Reading a minibinder's interface with a PAS domain, mutation by mutation

An isoleucine on a target loop stands out at this site, with leucine, tyrosine and phenylalanine from the starting binder gathered around it. Nearby lie several acidic side chains and a strand whose backbone pairs with the binder's. The target is a PAS fold-4 domain-containing protein from a Chloroflexota bacterium, possibly just one domain of it, and the binder has 67 residues.

Target: MITPVDKELEAWVHAHVVKKQNIAYALVDEQLRILASNEALPQWAVGSSNNIIEQSLLELFPELIGVEDILRQLARDPDLPFVLPQIQRSLPDGATRYFNLEIEPLPQFGHVLLVIITDVTTQTHLEQQLQQQQHELSLQDGTKLSGPPMRPDI

Starting binder: EEFYLFLDGYDFTFEFYREDGEPKLRVYIRSPGLSSEFTLNYRSLAPFARLSPGFRRVFLRFYREFR

All structures and effects here are computed from models of the interface, not measured. Each mutant is built on and compared with the baseline, the best design so far. Mutated residues are always the binder's, and the partners they touch are the target's.

1. The first mutant combines Y10W, I29F, E37Q and R50N. Y10 rests on target P62 and I65, I29 on E63, and R50 on D69 and Q73, while E37 pairs backbones with Q88. Predicted binding is greatly reduced, and no reliable pose emerges. Two larger rings may crowd the interface, but the four mutations cannot be separated.

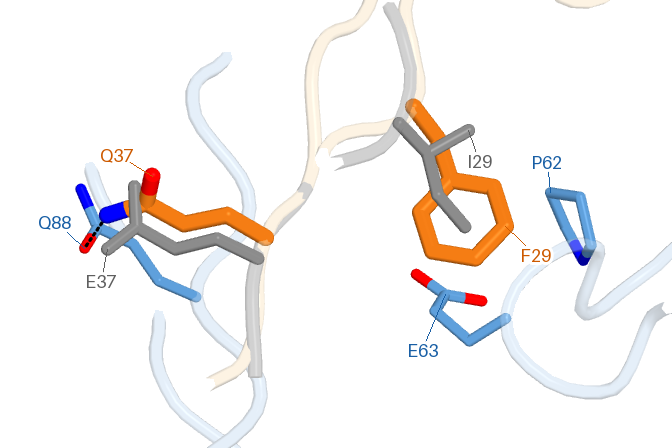
E37Q and I29F near target P62, E63 and Q88, with old side chains gray, new ones orange and the target blue. In every panel, a dashed line is a polar contact in that particular model; a bond that most other predictions lack is treated as absent in the text.

2. Next come S35T, S36R, L51P and F55Y. S35 pairs backbones with target S90, S36 hydrogen-bonds to E63, and L51 and F55 graze the area around G66. Computed binding falls sharply, leaving the placement uncertain. Arginine could complement E63 in charge yet be too long for serine's spot, and proline may disturb the first helix.

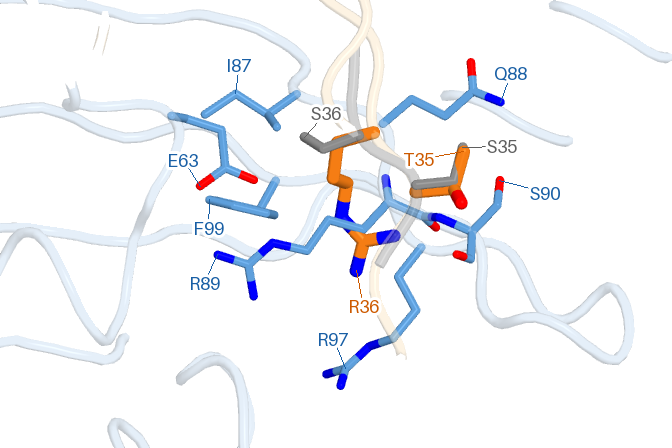
S36R and S35T overlaid on the baseline pose, near target E63 and Q88 to S90.

3. S35K, F38N and S52A alter two backbone partners, of target S90 and G66, and the F38 ring, which lies against E63, L84 and I87. The modelled interaction gets much weaker, with no dependable pose. Asparagine is a plausible culprit, being too small and polar to cover that largely greasy patch.

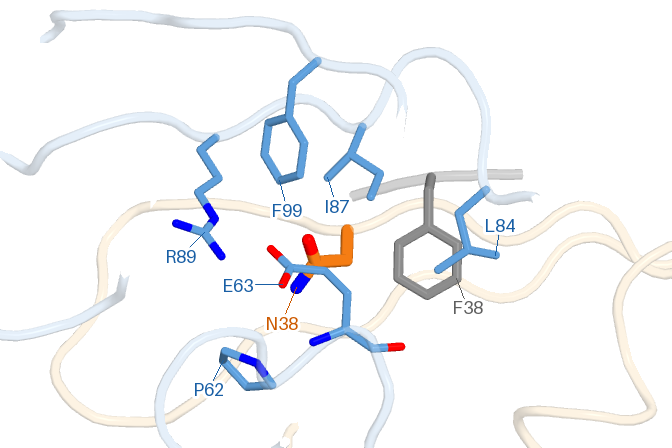
F38N overlaid on the baseline pose, near target E63, L84 and I87.

4. This mutant carries L7N, L34N, E37R and L40I. L7 touches target I65, L34 meets V46, P62 and R89, E37 pairs with Q88, and L40 touches L84. Predicted binding drops steeply and the pose is unresolved. Turning two leucines polar probably sacrifices hydrophobic burial.

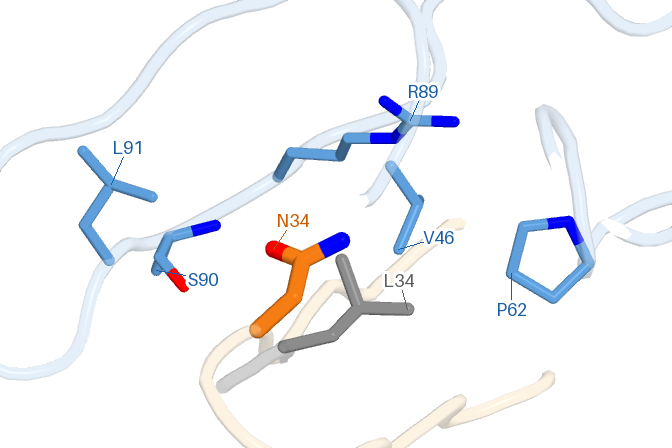
L34N overlaid on the baseline pose, near target V46, P62 and R89.

5. E19L, I29G, S35Y and L51A go in together. E19 has no lasting contact, I29 leans on target E63, S35 pairs with S90, and L51 brushes G66, V67 and I70. Computed binding goes far down, without a trustworthy pose. Glycine removes I29's packing and could also loosen the binder's sheet.

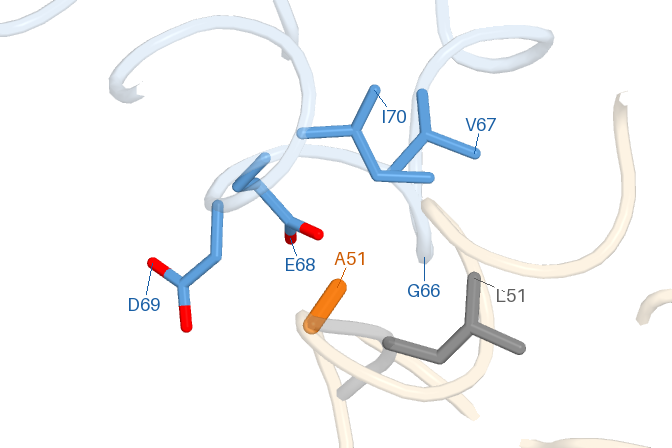
L51A overlaid on the baseline pose, near target G66 to I70.

6. Here the mutations are L7F, E19Y, I29W and E37K. E19 makes no steady contact, and the others meet target I65, E63 and Q88 respectively. The modelled interaction is far weaker and cannot be placed with confidence. Every replacement of I29 has accompanied such a loss, suggesting that isoleucine's size suits the spot, though none is tested alone.

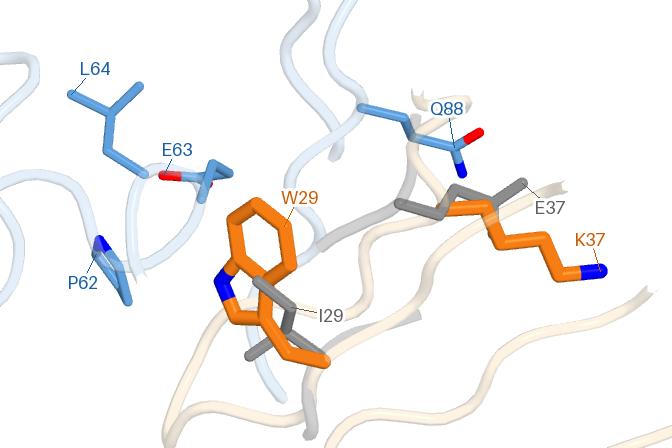
E37K and I29W overlaid on the baseline pose, near target P62, E63 and Q88.

7. L7W, E37D, F38L and S52D change the residues facing target I65, Q88, the L84/I87 patch and G66, in that order. Predicted binding is heavily reduced, again with no settled pose. Leucine may underfill F38's space, and new aspartates may suit an acidic site poorly.

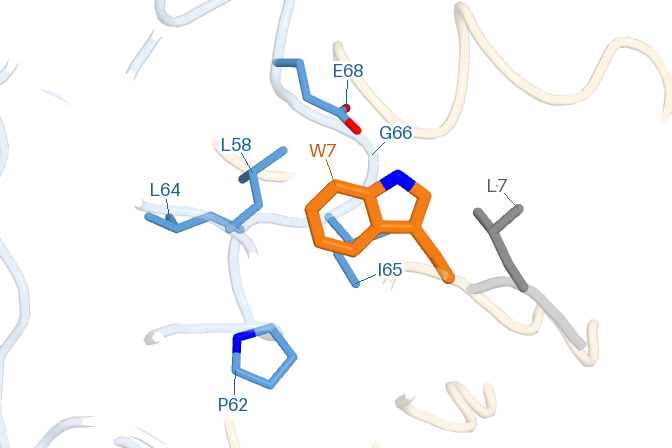
L7W overlaid on the baseline pose, near target P62, I65 and G66.

8. Now take E15R, E37S and L51R. E15 has no regular partner, E37 both pairs with and lies against target Q88, and L51 skims G66, V67 and I70. Computed binding goes up, and all three mutations enter the baseline. S37 keeps the backbone bond, binder R26 gains a hydrogen bond to Q88, and L40 loses its packing on L84. Neither new arginine makes a steady contact. The smaller serine may give R26 access, and the added positive charge may complement the acidic surface.

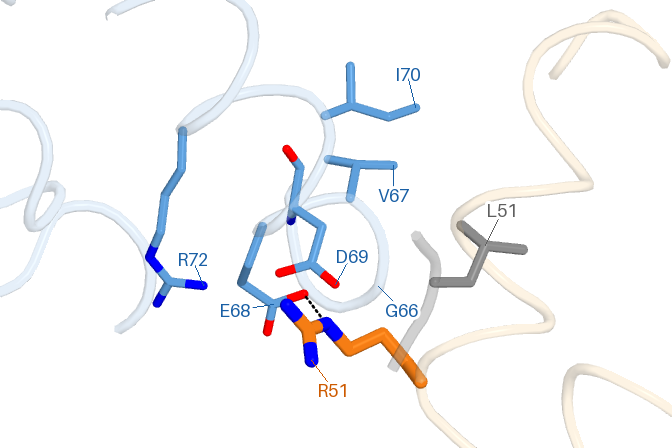
L51R near target G66, V67, D69 and I70.

9. L7F, R30K and R51Q follow. L7 now only grazes target I65, and neither arginine has a steady partner. Predicted binding is essentially unchanged, so the baseline stays. F7 settles on I65 and Q51 on G66, while K30 stays free. The added contacts bring no evident net benefit.

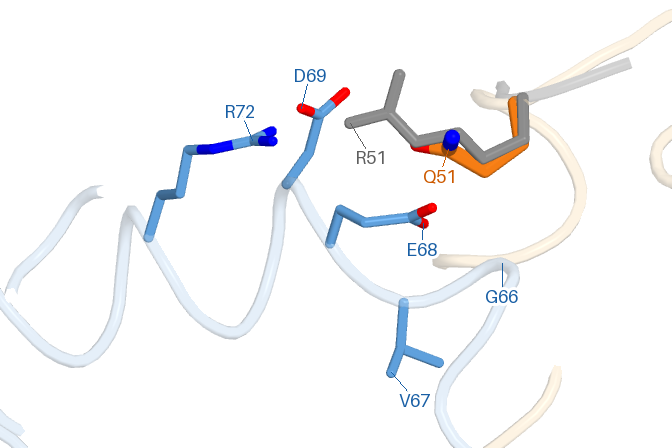
R51Q near target G66, V67 and D69.

10. R15E reverses a mutation at a noncontacting position, alongside S36V and F38L. S36 hydrogen-bonds to target E63 and the Q88 backbone, and F38 covers E63, L84 and I87. The modelled interaction weakens drastically, and no credible pose remains. Valine has no hydroxyl to offer E63, and leucine lacks the ring's breadth, so either could be responsible.

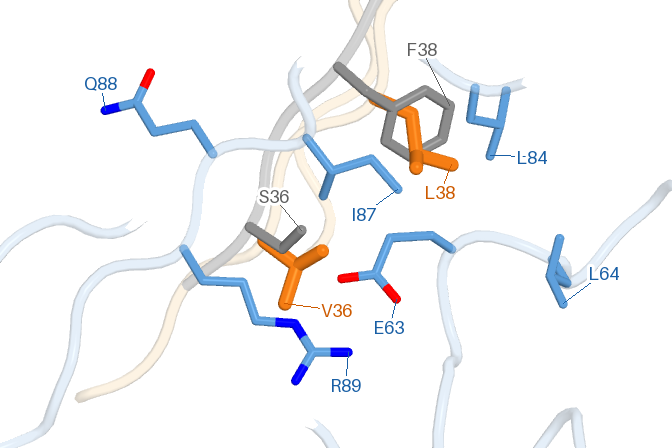
S36V and F38L overlaid on the baseline pose, near target E63, L84, I87 and Q88.

11. D8R, G33R and N41S are all in loops. Only D8 reaches the target, lightly touching I65. Computed binding holds about level, and the baseline is kept. R8 lies against I65 and forms a salt bridge with E68, while R33 and S41 find no partner. An exposed ion pair may earn little once it has to displace water.

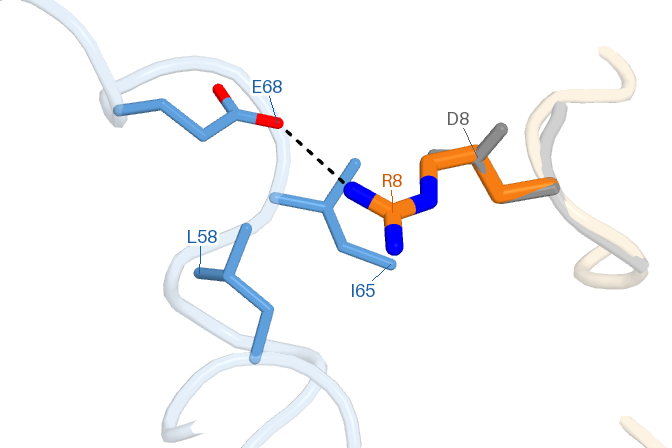
D8R near target L58, I65 and E68.

12. R15L, R30E and F48A replace residues with no steady target contact. The modelled interaction stays about as strong, and none is adopted. L15 meets target P149, E30 forms a salt bridge with R151, A48 touches I70, and binder F55 gains contact with G66. P149 and R151 lie near the end of the target chain, which may be too mobile to give much grip.

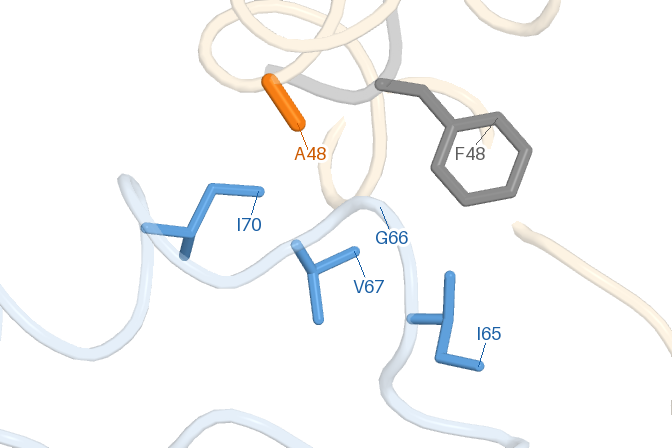
F48A near target I65, G66, V67 and I70.

13. R30E returns with L7A and Y10V. R30 is free, L7 brushes target I65, and Y10 spans P62 and I65. Predicted binding is reduced. A7 loses contact, V10 keeps only I65, and E30 has no steady partner this time. Thinner cover over P62 and I65 is the likely cost.

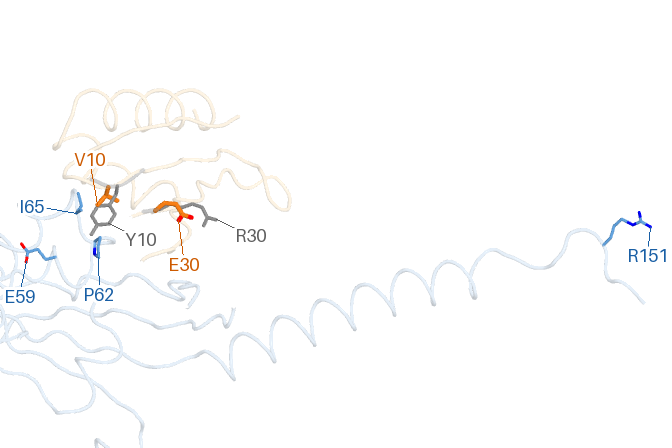
Y10V and R30E with target P62, I65 and R151.

14. This set is F6Y, L7W, Y17F and P47R. Of the old residues, only L7 touches the target, and just lightly at I65. The modelled interaction gets much stronger, making this the new baseline. W7 covers I65 and G66, R47 grazes I70, and Y6 and F17 make no steady contact. Binder D8 now packs against I65, and F48 against V67 and L84. The broad indole probably helps, and removing proline may let the first helix seat F48 better. Neither is isolated, and L7W did not rescue mutant 7.

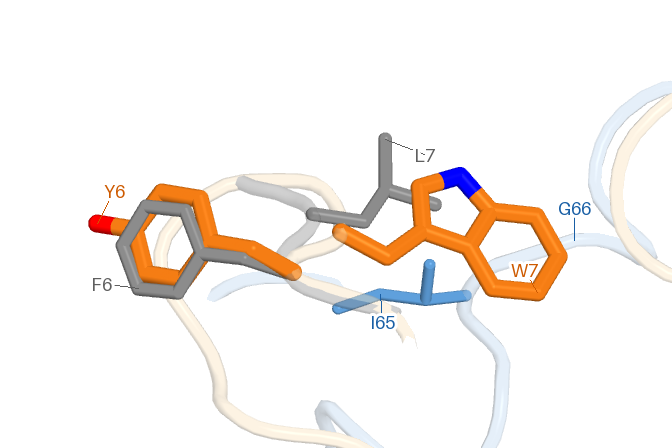
L7W and F6Y with target I65 and G66.

15. D8R is tried with L34F and S52A. D8 touches target I65 close to the like-charged E68, L34 meets V46, P62 and R89, and S52 hydrogen-bonds to the G66 backbone. Computed binding goes down. R8 bridges to E68 and F34 keeps leucine's partners, but A52 loses the hydrogen bond. Binder F48 also leaves L84, and R51 leaves D69. The serine hydroxyl may help hold that helix against the target.

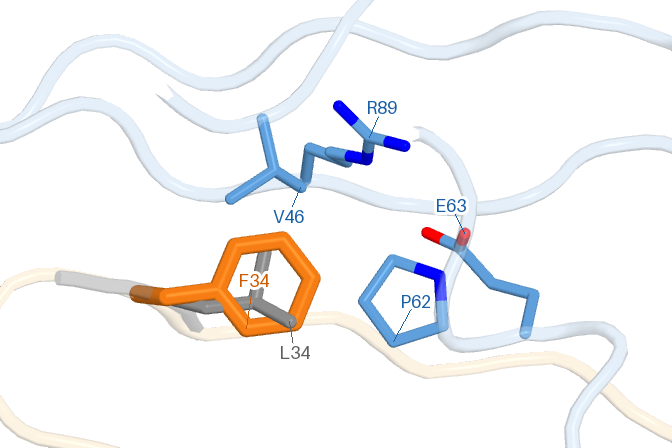
L34F near target V46, P62, E63 and R89.

16. L34Y, L40I and R51K come next. L34 sits on target V46, P62 and R89, L40 skims L84, and R51 lies along D69, I70 and Q73, hydrogen-bonding to the last. Predicted binding barely moves, so the baseline stands. Y34 adds hydrogen bonds to E63 and R89, I40 still skims L84, and K51 keeps the Q73 bond, while binder F48 loses L84. Position 34 apparently has room for a ring, though gains and losses may cancel.

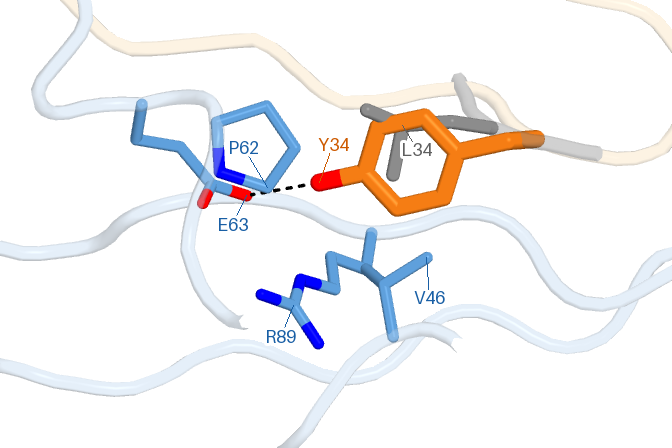
L34Y near target V46, P62, E63 and R89.

17. D8E and Y10T alter residues on target I65, with Y10 also on P62. They come with F48A, whose ring now contacts V67, I70, F82 and L84. A large fall in computed binding follows. E8 and T10 lose their contacts, A48 only grazes V67 and I70, and binder W7 and R51 slip off G66 and D69. Two hydrophobic patches are stripped together. F48A was tolerated in mutant 12, presumably because the ring was not yet engaged.

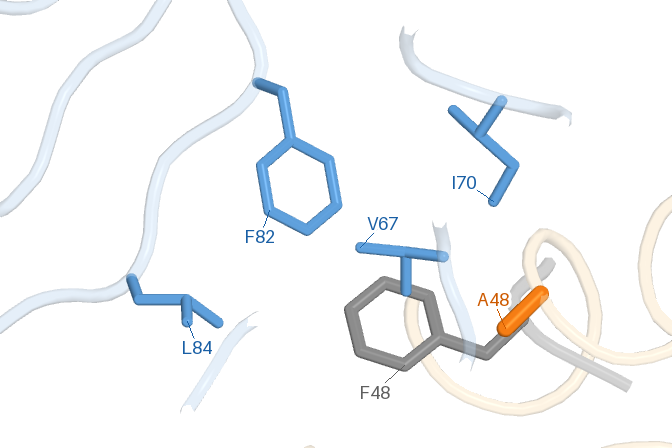
F48A near target V67, I70, F82 and L84.

18. D8H, S37D and R47M replace residues that respectively touch target I65, pair with Q88 and brush I70. The modelled interaction gets weaker. Those contacts persist and D37 adds packing on Q88, but binder R51 loses D69. The contacts explain little, although an acid at 37 and a lost arginine may fit this acidic target less well.

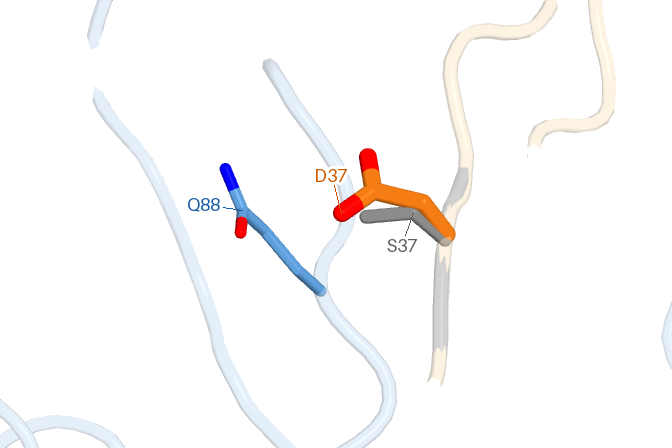
S37D beside target Q88.

19. D8I, S35H, F38K and F55S affect contacts with target I65, S90, the E63/L84/I87 patch and G66, respectively. Predicted binding is greatly reduced, with no convincing pose. Lysine could pair with E63, but would bring a charge up against L84 and I87, which is probably costly.

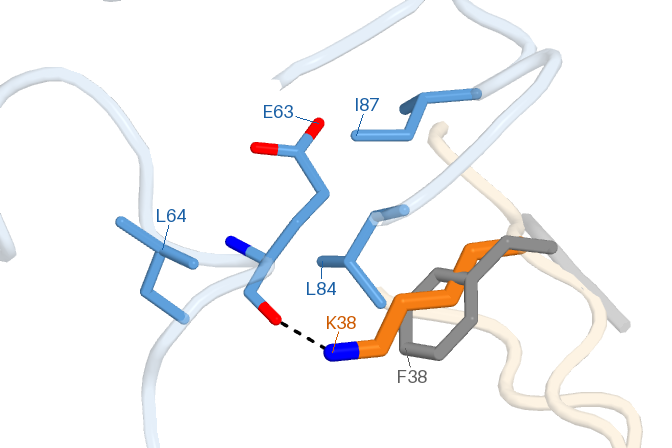
F38K overlaid on the baseline pose, near target E63, L84 and I87.

The best design overall is mutant 14, carrying F6Y, L7W, E15R, Y17F, E37S, P47R and L51R. Its predicted binding is far better than the start's, and its interface is modelled with confidence.

Final binder: EEFYLYWDGYDFTFRFFREDGEPKLRVYIRSPGLSSSFTLNYRSLARFARRSPGFRRVFLRFYREFR

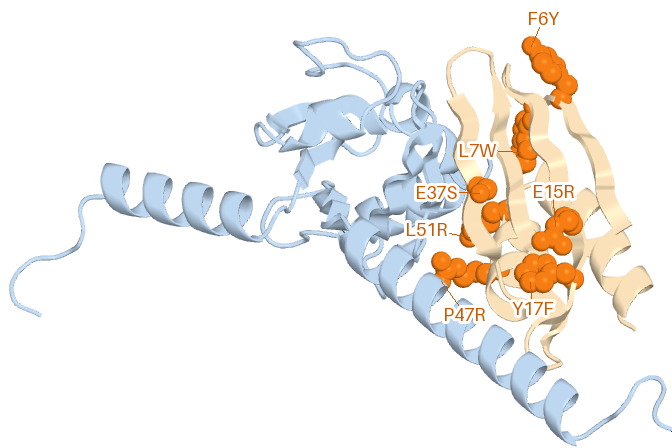
The final complex, with the target pale blue, the binder pale orange and side chains that differ from the start as orange spheres.

The predictions favor broad aromatic cover on the target's hydrophobic patches: binder W7, Y10 and F12 around I65, F38 on L84 and I87, and F48 across V67, I70, F82 and L84. They favor keeping I29 against target E63 and a sizeable residue at 34, leucine or tyrosine, over V46 and P62.

Small polar residues suit the paired strand. Binder S35 and S37 bond through their backbones to target S90 and Q88, S36 bonds to E63, and R26 reaches Q88 from the neighboring strand. Beside the first helix, the models favor S52 for its bond to target G66, and arginine or lysine at 51 facing D69 and Q73.

Avoid shrinking the engaged aromatics, removing the hydroxyls at 36 and 52, or putting an acid at 37. Every mutant that changes binder I29, S35, S36 or F38 loses much of its predicted binding, while extra salt bridges at the rim bring no evident gain. Since mutations always come in groups, these single-position preferences remain inferences.